Substitutions in a minibinder against a regulatory LuxR family protein

The target was a regulatory LuxR family protein from the Terrabacteria group, possibly a single domain of it.

Target sequence: MVTLLQGRAVDPHLAADAWAEPEPLTDRERRVLRLAGDGLSNGEIAGELHLSEGTVRNYLSEAMSKVGAPNGVAAAYRKARDRGWL

Starting minibinder sequence: SLNEIKAIAKTAFDLLKKVLSKKEIEKLESFYKLLVKPDSDAEDARTFYYELKNMANDAAKRVSSPKDKAIVSEVQSLLTILKAMIKRELN

Backbone model:
């Protein structure tokens, strides 16, 4: 259950991860991140989705940025999975 | 608007063709066909933008004449505009 609080700027410490709604992943970002978390290489993901490897890297970079885990795809996958964003 | 995004993407694609190989043009054409389908959306435009950007960056590494460098530079300027427009449309 997600509930938005009225006047949420009043207490910044109430901005726990569950309150600070994450920027939602688009369907394409979610698909790419999920496949990477399933262990597919960028080449395998590219073949699966009919994209270039460069485009897969671009989508992974955007997903990592949105999730707030820019240091690695595995970290982004785990965070997104744990938060229910996948 | 998505129609404006498609128009700028087409302009960028037509310019970039001038410095691409036939194989590269055919690859981009296949993605462009997906973008121009009646049910395409801003995410389809983002996919095409990424393919254009990747091709333009590859072309930048190999072009040597001032004319071809100017073409790539103009394409990169259009891609900057396109990125911003797509971001607004996805939000």
């Amino acid at each position: 259950m997600v509930t938005l609080l009225q006047g949420r700027a009043v207490d910044p410490h109430l901005a726990a991860d569950a309150w600070a709604e994450p920027e939602p992943l688009t369907d394409r970002e979610r698909r790419v991140l999920r496949l990477a978390g399933d262990g597919l290489s960028n080449g395998e993901i590219a073949g699966e989705l009919h994209l270039s490897e460069g485009t897969v890297r671009n989508y992974l970079s955007e997903a990592m940025s949105k999730v707030g885990a820019p240091n690695g795809v595995a970290a982004a996958y785990r965070k997104a999975r744990d938060r229910g964003w996948l | 608007s998505l129609n404006e995004i498609k128009a700028i993407a087409k302009t960028a694609f037509d310019l970039l063709k001038k410095v691409l190989s036939k194989k590269e043009i055919e690859k981009l054409e296949s993605f462009y066909k997906l973008l121009v389908k009646p049910d395409s959306d801003a995410e389809d435009a983002r996919t095409f933008y990424y393919e254009l950007k990747n091709m333009a960056n590859d072309a930048a590494k190999r072009v040597s004449s001032p004319k071809d460098k100017a073409i790539v530079s103009e394409v990169q300027s259009l891609l900057t505009i396109l990125k911003a427009m797509i971001k607004r449309e996805l939000n």

All structures and binding effects described here were predicted by computation, and none was measured.

1. The takeaway for E43D was that predicted binding deteriorated relative to the starting design. In the binder's third helix, Glu43 had hydrogen-bonded to the target's Thr26 and Tyr59, made a backbone hydrogen bond with Arg28, and rested against Arg28 and Tyr59. The mutant could not be placed reliably on the target. Aspartate has the same charge but is one methylene shorter, so reach may have mattered here. The starting design remained the current lead.

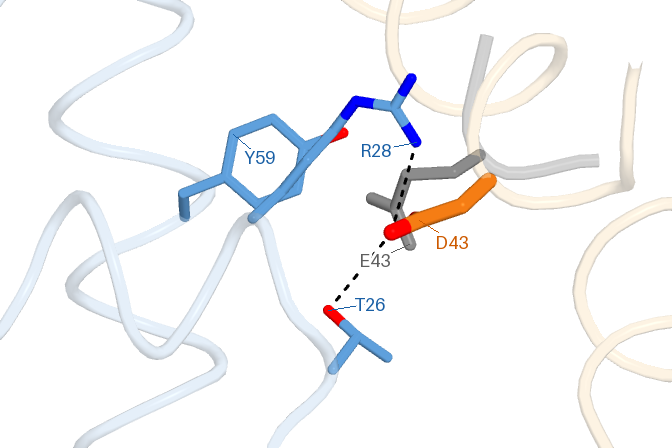
E43D beside target Thr26, Arg28 and Tyr59, with the old side chain in gray, the new one in orange and target residues in blue. Each close-up shows one of several predicted models, with close polar atoms joined by dashes; the text counts only contacts that most of the models share.

2. The T47D change seemed to help predicted binding. Binder Thr47, also in the third helix, had hydrogen-bonded to target Arg28 and Tyr59. Asp47 formed a salt bridge with Arg28, hydrogen-bonded to Tyr59, including through the backbone, and lay against Arg28 and Leu51. A short carboxylate probably suited the arginine better than a neutral hydroxyl did. Elsewhere, binder Phe31 gained contact with target Ser52, and binder Asn54 gained a hydrogen bond to target Thr55. The binder's Glu43 left Tyr59 and came near the target's acidic Asp27, while its Arg46 lost a hydrogen bond to Thr26. This mutant became the current lead.

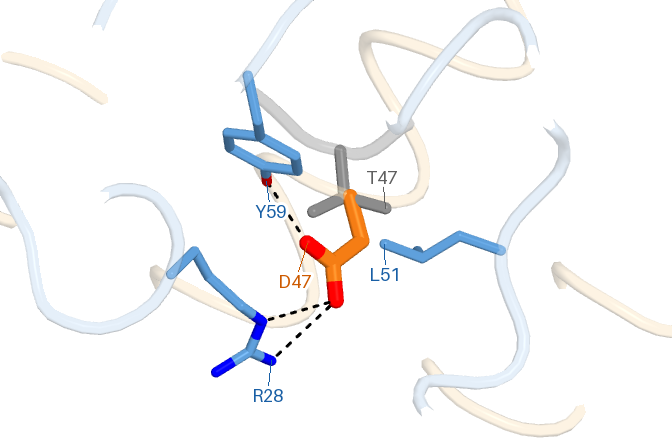
T47D with target Arg28, Leu51 and Tyr59.

3. Binding was evaluated for F31Y, which was predicted to hurt it. Phe31, in the binder's second helix, had rested against the target's Leu51 and Ser52. Tyr31 lay against target His50 and Leu51 and hydrogen-bonded to the backbone of Ser52. The added bond brought no net benefit, perhaps because the hydroxyl shifted the ring or was costly to remove from water. Phe31 was retained.

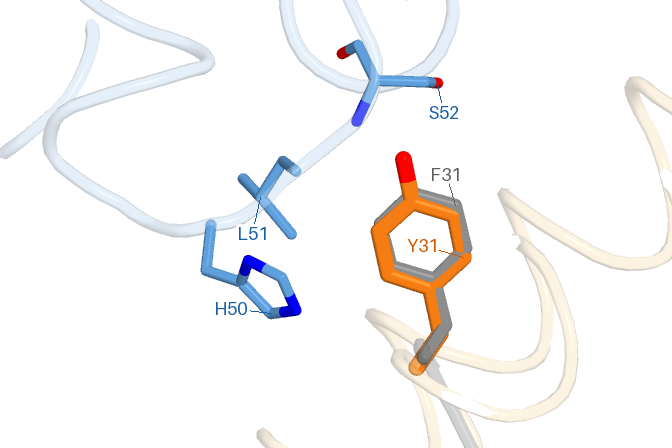
F31Y with target His50, Leu51 and Ser52.

4. Predicted binding after D44F was much weaker. Asp44, in the binder's third helix, had formed a salt bridge with target Arg28, and the mutant yielded no dependable model of the complex. The substitution both removed a charge and put a rigid, hydrophobic ring at a polar site. The ring may have been hard to accommodate, although this mutant alone could not separate the two effects. Asp44 was kept.

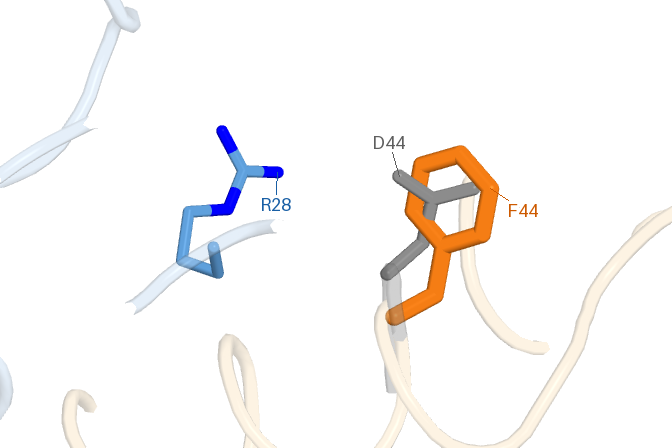
D44F with target Arg28.

5. The takeaway for E43D, now made in the current lead carrying T47D, was a large deterioration in predicted binding. Binder Glu43 had lain against target Arg28, close to the negative charge of Asp27, and Asp43 did the same. The contacts therefore did not explain the loss. The result nevertheless agreed with the first mutant in favoring the longer acid, and Glu43 stayed.

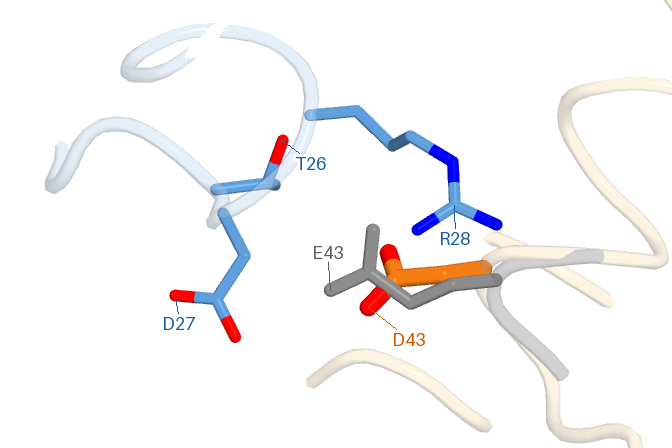
E43D with target Thr26, Asp27 and Arg28.

6. The L34I change seemed to hurt predicted binding severely. Leu34, in the binder's second helix, had sat against target His50, whereas the isoleucine mutant had no trustworthy bound arrangement. The two residues are equal in size and similarly hydrophobic, which pointed to shape. Isoleucine branches next to the backbone and may have fitted poorly against His50 or within the binder's own helices. The substitution was discarded.

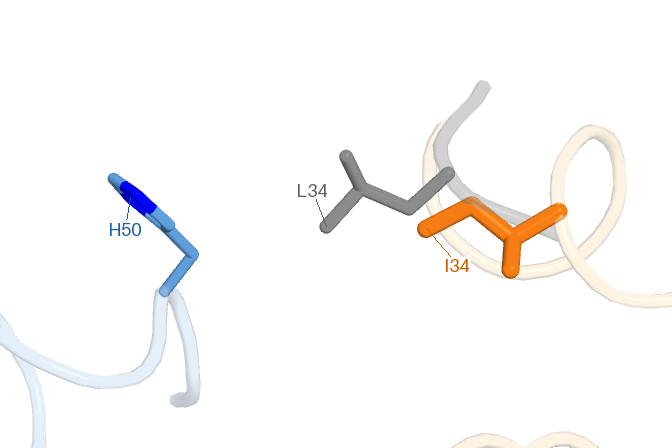
L34I with target His50.

7. Binding was evaluated for R46E, which was predicted to help it greatly. Arg46, in the binder's third helix, had formed a salt bridge with target Glu29 and leaned on Tyr59, but it also lay near the positive charge of Lys66. Glu46 kept the Tyr59 contact, settled against Thr26 and hydrogen-bonded to it. Binder Glu43 and Leu90 also gained contacts with target Asp27 and Thr26, respectively. The gain came even though the salt bridge gave way to an acid near the acidic Glu29. A closer fit around Thr26 and relief of the repulsion from Lys66 plausibly outweighed that cost. The mutant, carrying T47D and R46E, became the current lead.

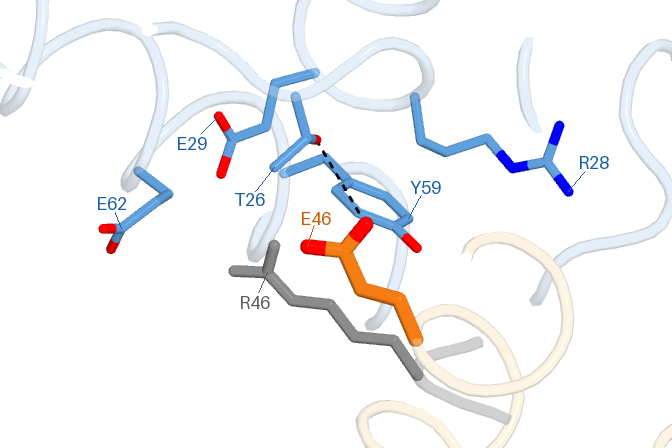
R46E with target Thr26, Arg28, Glu29, Tyr59 and Glu62.

8. Predicted binding after D47F was far weaker. Binder Asp47 had linked the target's Arg28 and Tyr59 through a salt bridge and hydrogen bonding while resting against Leu51. With phenylalanine there, the binder's position on the target was uncertain. The ring could not replace the carboxylate's polar interactions and was probably too large for the space. Asp47 was retained.

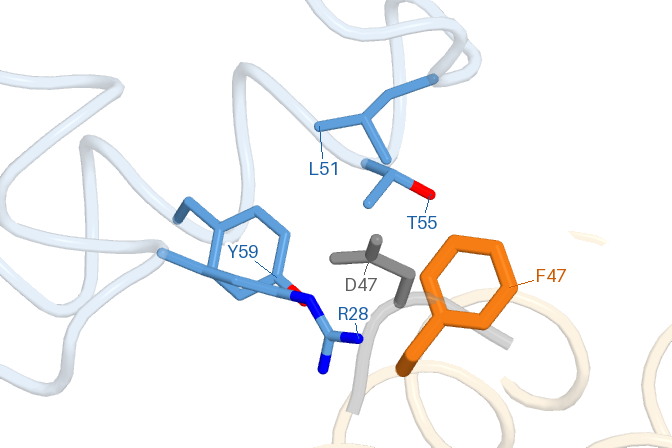
D47F with target Arg28, Leu51, Thr55 and Tyr59.

9. The takeaway for E51N was that predicted binding deteriorated sharply. Glu51, in the binder's third helix, had hydrogen-bonded to the backbone of target Ser52 and to the side chains of Ser52 and Thr55, lying against both residues. No reliable complex was obtained for the mutant. Asparagine is shorter and neutral, and either difference could have disrupted this network. The current lead was unchanged.

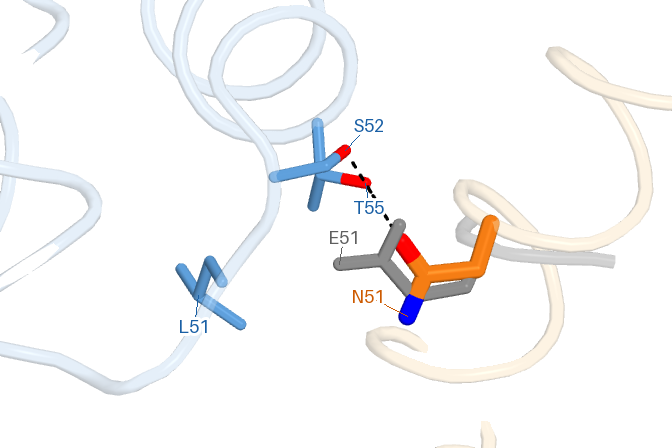
E51N with target Leu51, Ser52 and Thr55.

10. The L90Y change seemed to hurt predicted binding. Leu90, near the end of the binder's fourth helix, had touched target Thr26, and Tyr90 did so too. However, binder Glu43 lost its contact with target Asp27, and binder Asp47 no longer lay as closely against Arg28. The larger, rigid ring may have nudged the neighboring part of the interface out of position. Leu90 was kept.

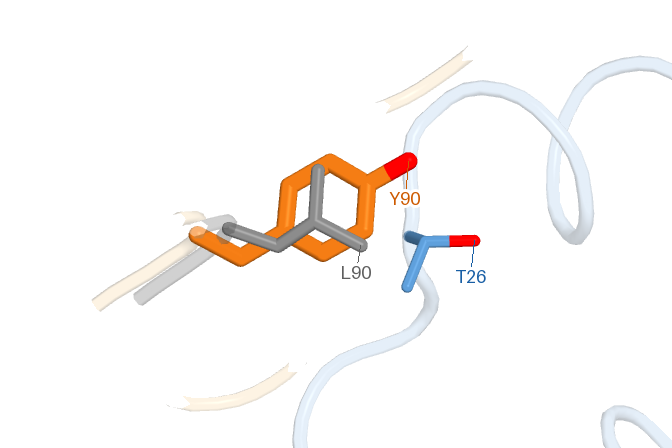
L90Y with target Thr26.

11. Binding was evaluated for N54T, which was predicted to hurt it substantially. Asn54, in the binder's third helix, had hydrogen-bonded to target Thr55 and Asn58, but Thr54 bonded only to Asn58. A new salt bridge between binder Lys83 and target Glu62, and closer contact between binder Lys87 and target Glu23, did not compensate. An amide offers separate donor and acceptor groups and probably spanned this site better than the short, branched threonine. Asn54 remained.

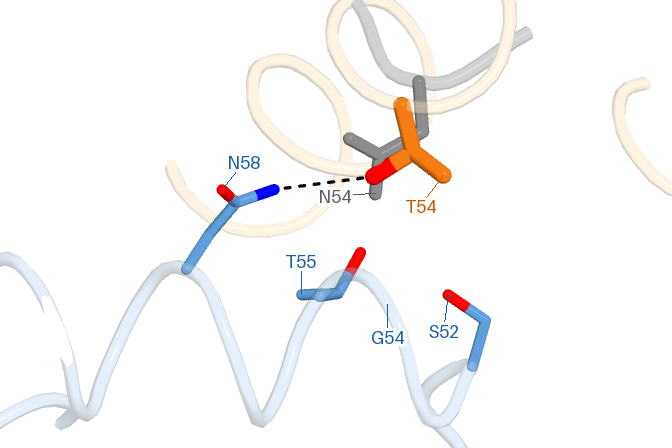
N54T with target Ser52, Gly54, Thr55 and Asn58.

12. Predicted binding after D47W was much weaker. Tryptophan removed the carboxylate through which binder Asp47 had engaged target Arg28 and Tyr59, and the mutant could not be positioned with confidence. As with phenylalanine, the likely cause was a bulky, uncharged ring in a site suited to a small acid. The substitution was not carried forward.

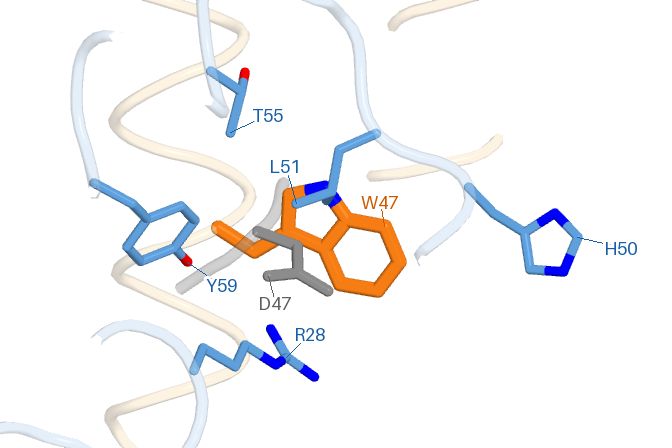
D47W with target Arg28, His50, Leu51, Thr55 and Tyr59.

13. The takeaway for D47E was a large drop in predicted binding. Binder Glu47 preserved the salt bridge with target Arg28 and the contact with Leu51, but lost the hydrogen bonding that Asp47 had made with Tyr59. Binder Phe31 also parted from target Ser52, and binder Glu46 from Thr26. The binder's Glu43 and Asn54 picked up contacts with the target's Thr26 and Gly54, respectively. Negative charge alone thus appeared insufficient, with the extra methylene probably preventing the acid from engaging Arg28 and Tyr59 together. Asp47 stayed.

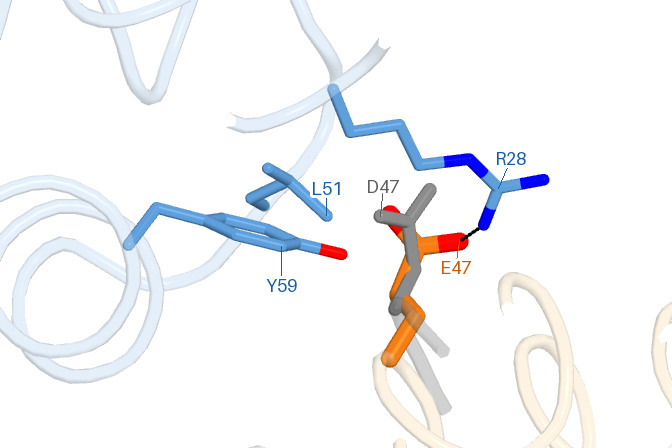
D47E with target Arg28, Leu51 and Tyr59.

14. The D44K change seemed to do essentially nothing to predicted binding. The salt bridge from binder Asp44 to target Arg28 was replaced by a lysine close to that positive charge. Binder Glu43 also lost contact with target Asp27, and binder Glu46 with Thr26. The contacts did not account for this tolerance, though a flexible lysine may turn toward solvent while Asp47 continues to serve Arg28. The earlier D44F loss therefore more likely reflected the ring than the missing salt bridge. With no clear gain, the current lead kept Asp44.

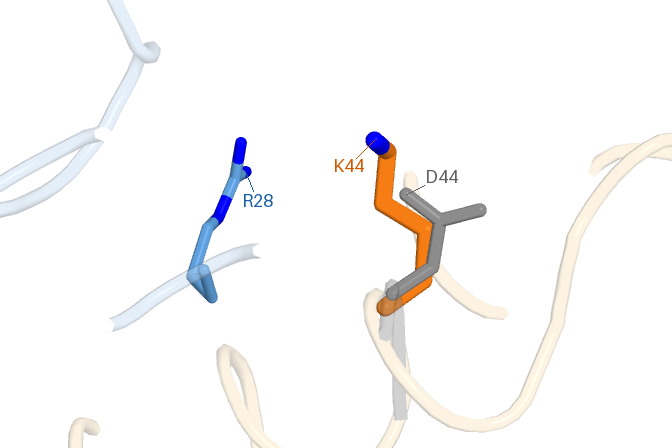
D44K with target Arg28.

15. Binding was evaluated for E51D, which was predicted to hurt it badly. Binder Asp51 still hydrogen-bonded to target Ser52 and Thr55, but lacked Glu51's bond to the Ser52 backbone and its close fit against both residues. Binder Asn54 lost its bond to Thr55, and binder Glu46 lost its hold on Thr26, although Asp47 lay more closely against target Tyr59. Since the charge was conserved, the shorter reach was the probable cause. Glu51 was retained.

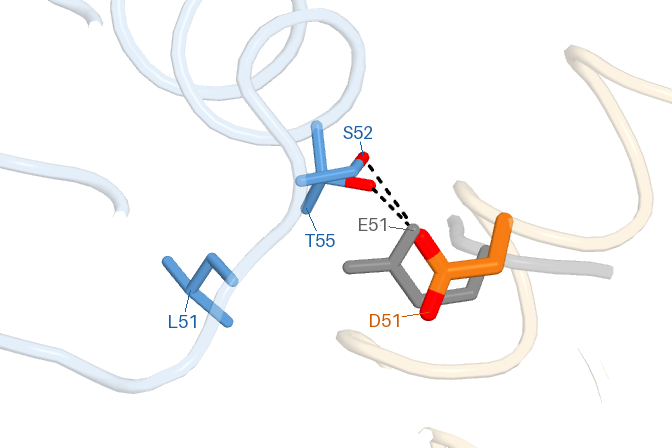
E51D with target Leu51, Ser52 and Thr55.

16. Predicted binding after L90M was about the same. Binder Leu90 had rested against target Thr26, which Met90 only grazed. That contact therefore seemed to contribute little, and a flexible methionine may have avoided the disturbance seen with tyrosine. The current lead kept Leu90.

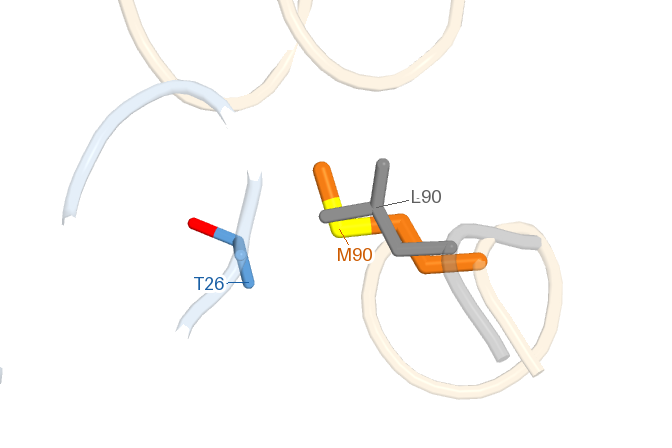
L90M with target Thr26.

17. The takeaway for N54Y was that predicted binding deteriorated greatly. The amide that had connected binder Asn54 to target Thr55 and Asn58 was gone, and no credible bound structure emerged. Tyrosine can hydrogen-bond, but its hydroxyl sits at the far end of a large ring and probably overshot these partners. Together with N54T, this suggested a need for a compact amide. Asn54 was kept.

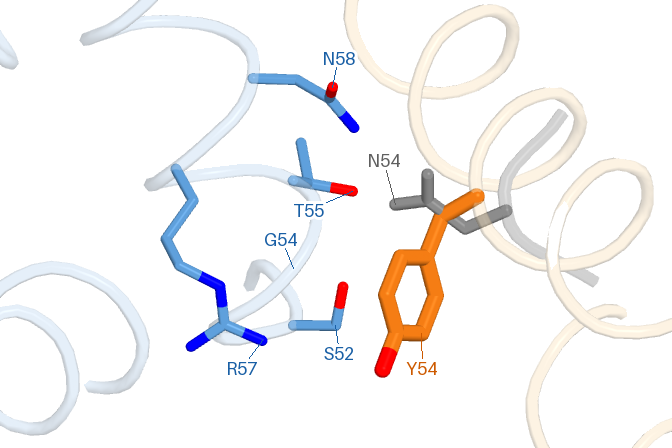
N54Y with target Ser52, Gly54, Thr55, Arg57 and Asn58.

18. The E51Q change seemed to hurt predicted binding severely. Glutamine nearly matches the length and shape of binder Glu51, which had bonded to target Ser52 and Thr55, yet the mutant could not be modelled reliably on the target. An amide loses the charge and replaces an accepting oxygen with a donor, which may be a poor match for the target's hydroxyls and backbone NH. With E51N and E51D, this implied that both length and the carboxylate mattered. Glu51 stayed.

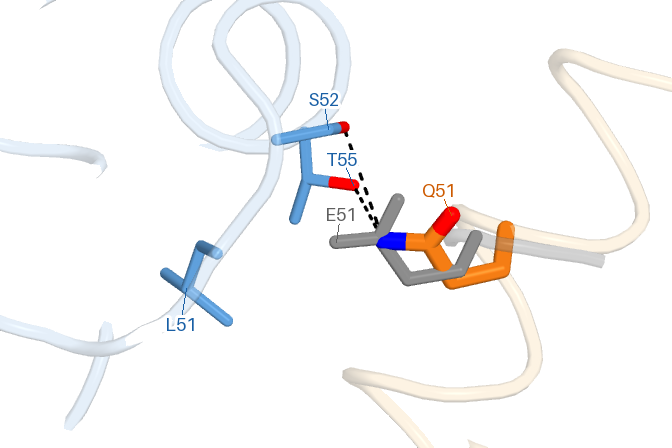
E51Q with target Leu51, Ser52 and Thr55.

19. Binding was evaluated for E43Y, which was predicted to hurt it. In the current lead, binder Glu43 lay against target Asp27 and Arg28 and formed a salt bridge with the arginine. Tyr43 touched the same residues and removed the repulsion from Asp27, but gave up the salt bridge. Binder Leu90 also lost contact with target Thr26. Considered alongside E43D, this suggested that the site preferred an acid long enough to pair well with Arg28. Glu43 was retained.

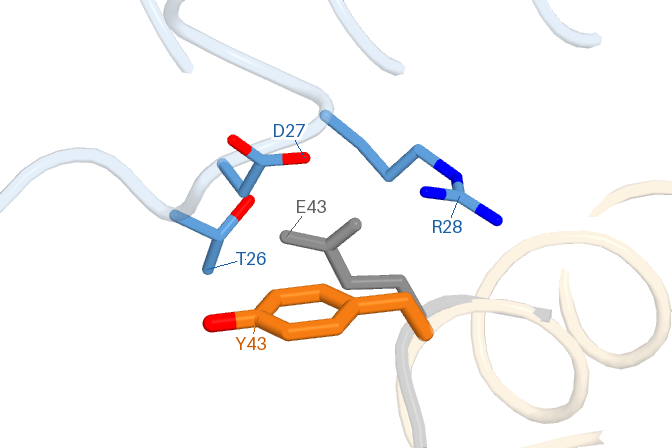
E43Y with target Thr26, Asp27 and Arg28.

The best design overall combined T47D and R46E. Its interface was modelled with confidence, and its predicted binding was far better than that of the starting design.

Final minibinder sequence: SLNEIKAIAKTAFDLLKKVLSKKEIEKLESFYKLLVKPDSDAEDAEDFYYELKNMANDAAKRVSSPKDKAIVSEVQSLLTILKAMIKRELN

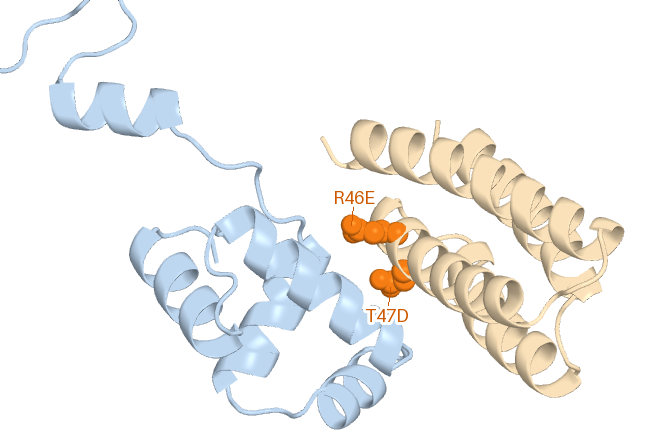
The final complex, with the target in pale blue, the binder in pale orange and the side chains that differ from the start as orange spheres.

Against this target, the predictions favored an acidic face on the binder's third helix, with each side chain matched in length to its partners. Position 47 called for aspartate, which engaged target Arg28 and Tyr59 together. Position 43 preferred glutamate beside Arg28, and position 46 preferred glutamate over arginine near Thr26 and Tyr59. Further along that helix, the predictions favored the long carboxylate of Glu51 for target Ser52 and Thr55, and the compact amide of Asn54 for Thr55 and Asn58. Binder Tyr50 lay across target Thr55, Asn58 and Tyr59, and binder Lys87 paired with target Glu23, but neither was varied.

On the binder's second helix, the predictions favored phenylalanine at 31 and leucine at 34, facing the target loop from His50 to Ser52. Binder positions 44 and 90 were more forgiving, accepting lysine and methionine, respectively. They disfavored aromatic rings at binder positions 43, 44, 47, 54 and 90, shorter acids at 43 and 51, a longer acid at 47, amides at 51 and threonine at 54. Even chemically conservative substitutions were often predicted to be costly, and an added hydrogen bond or salt bridge did not by itself signal better predicted binding.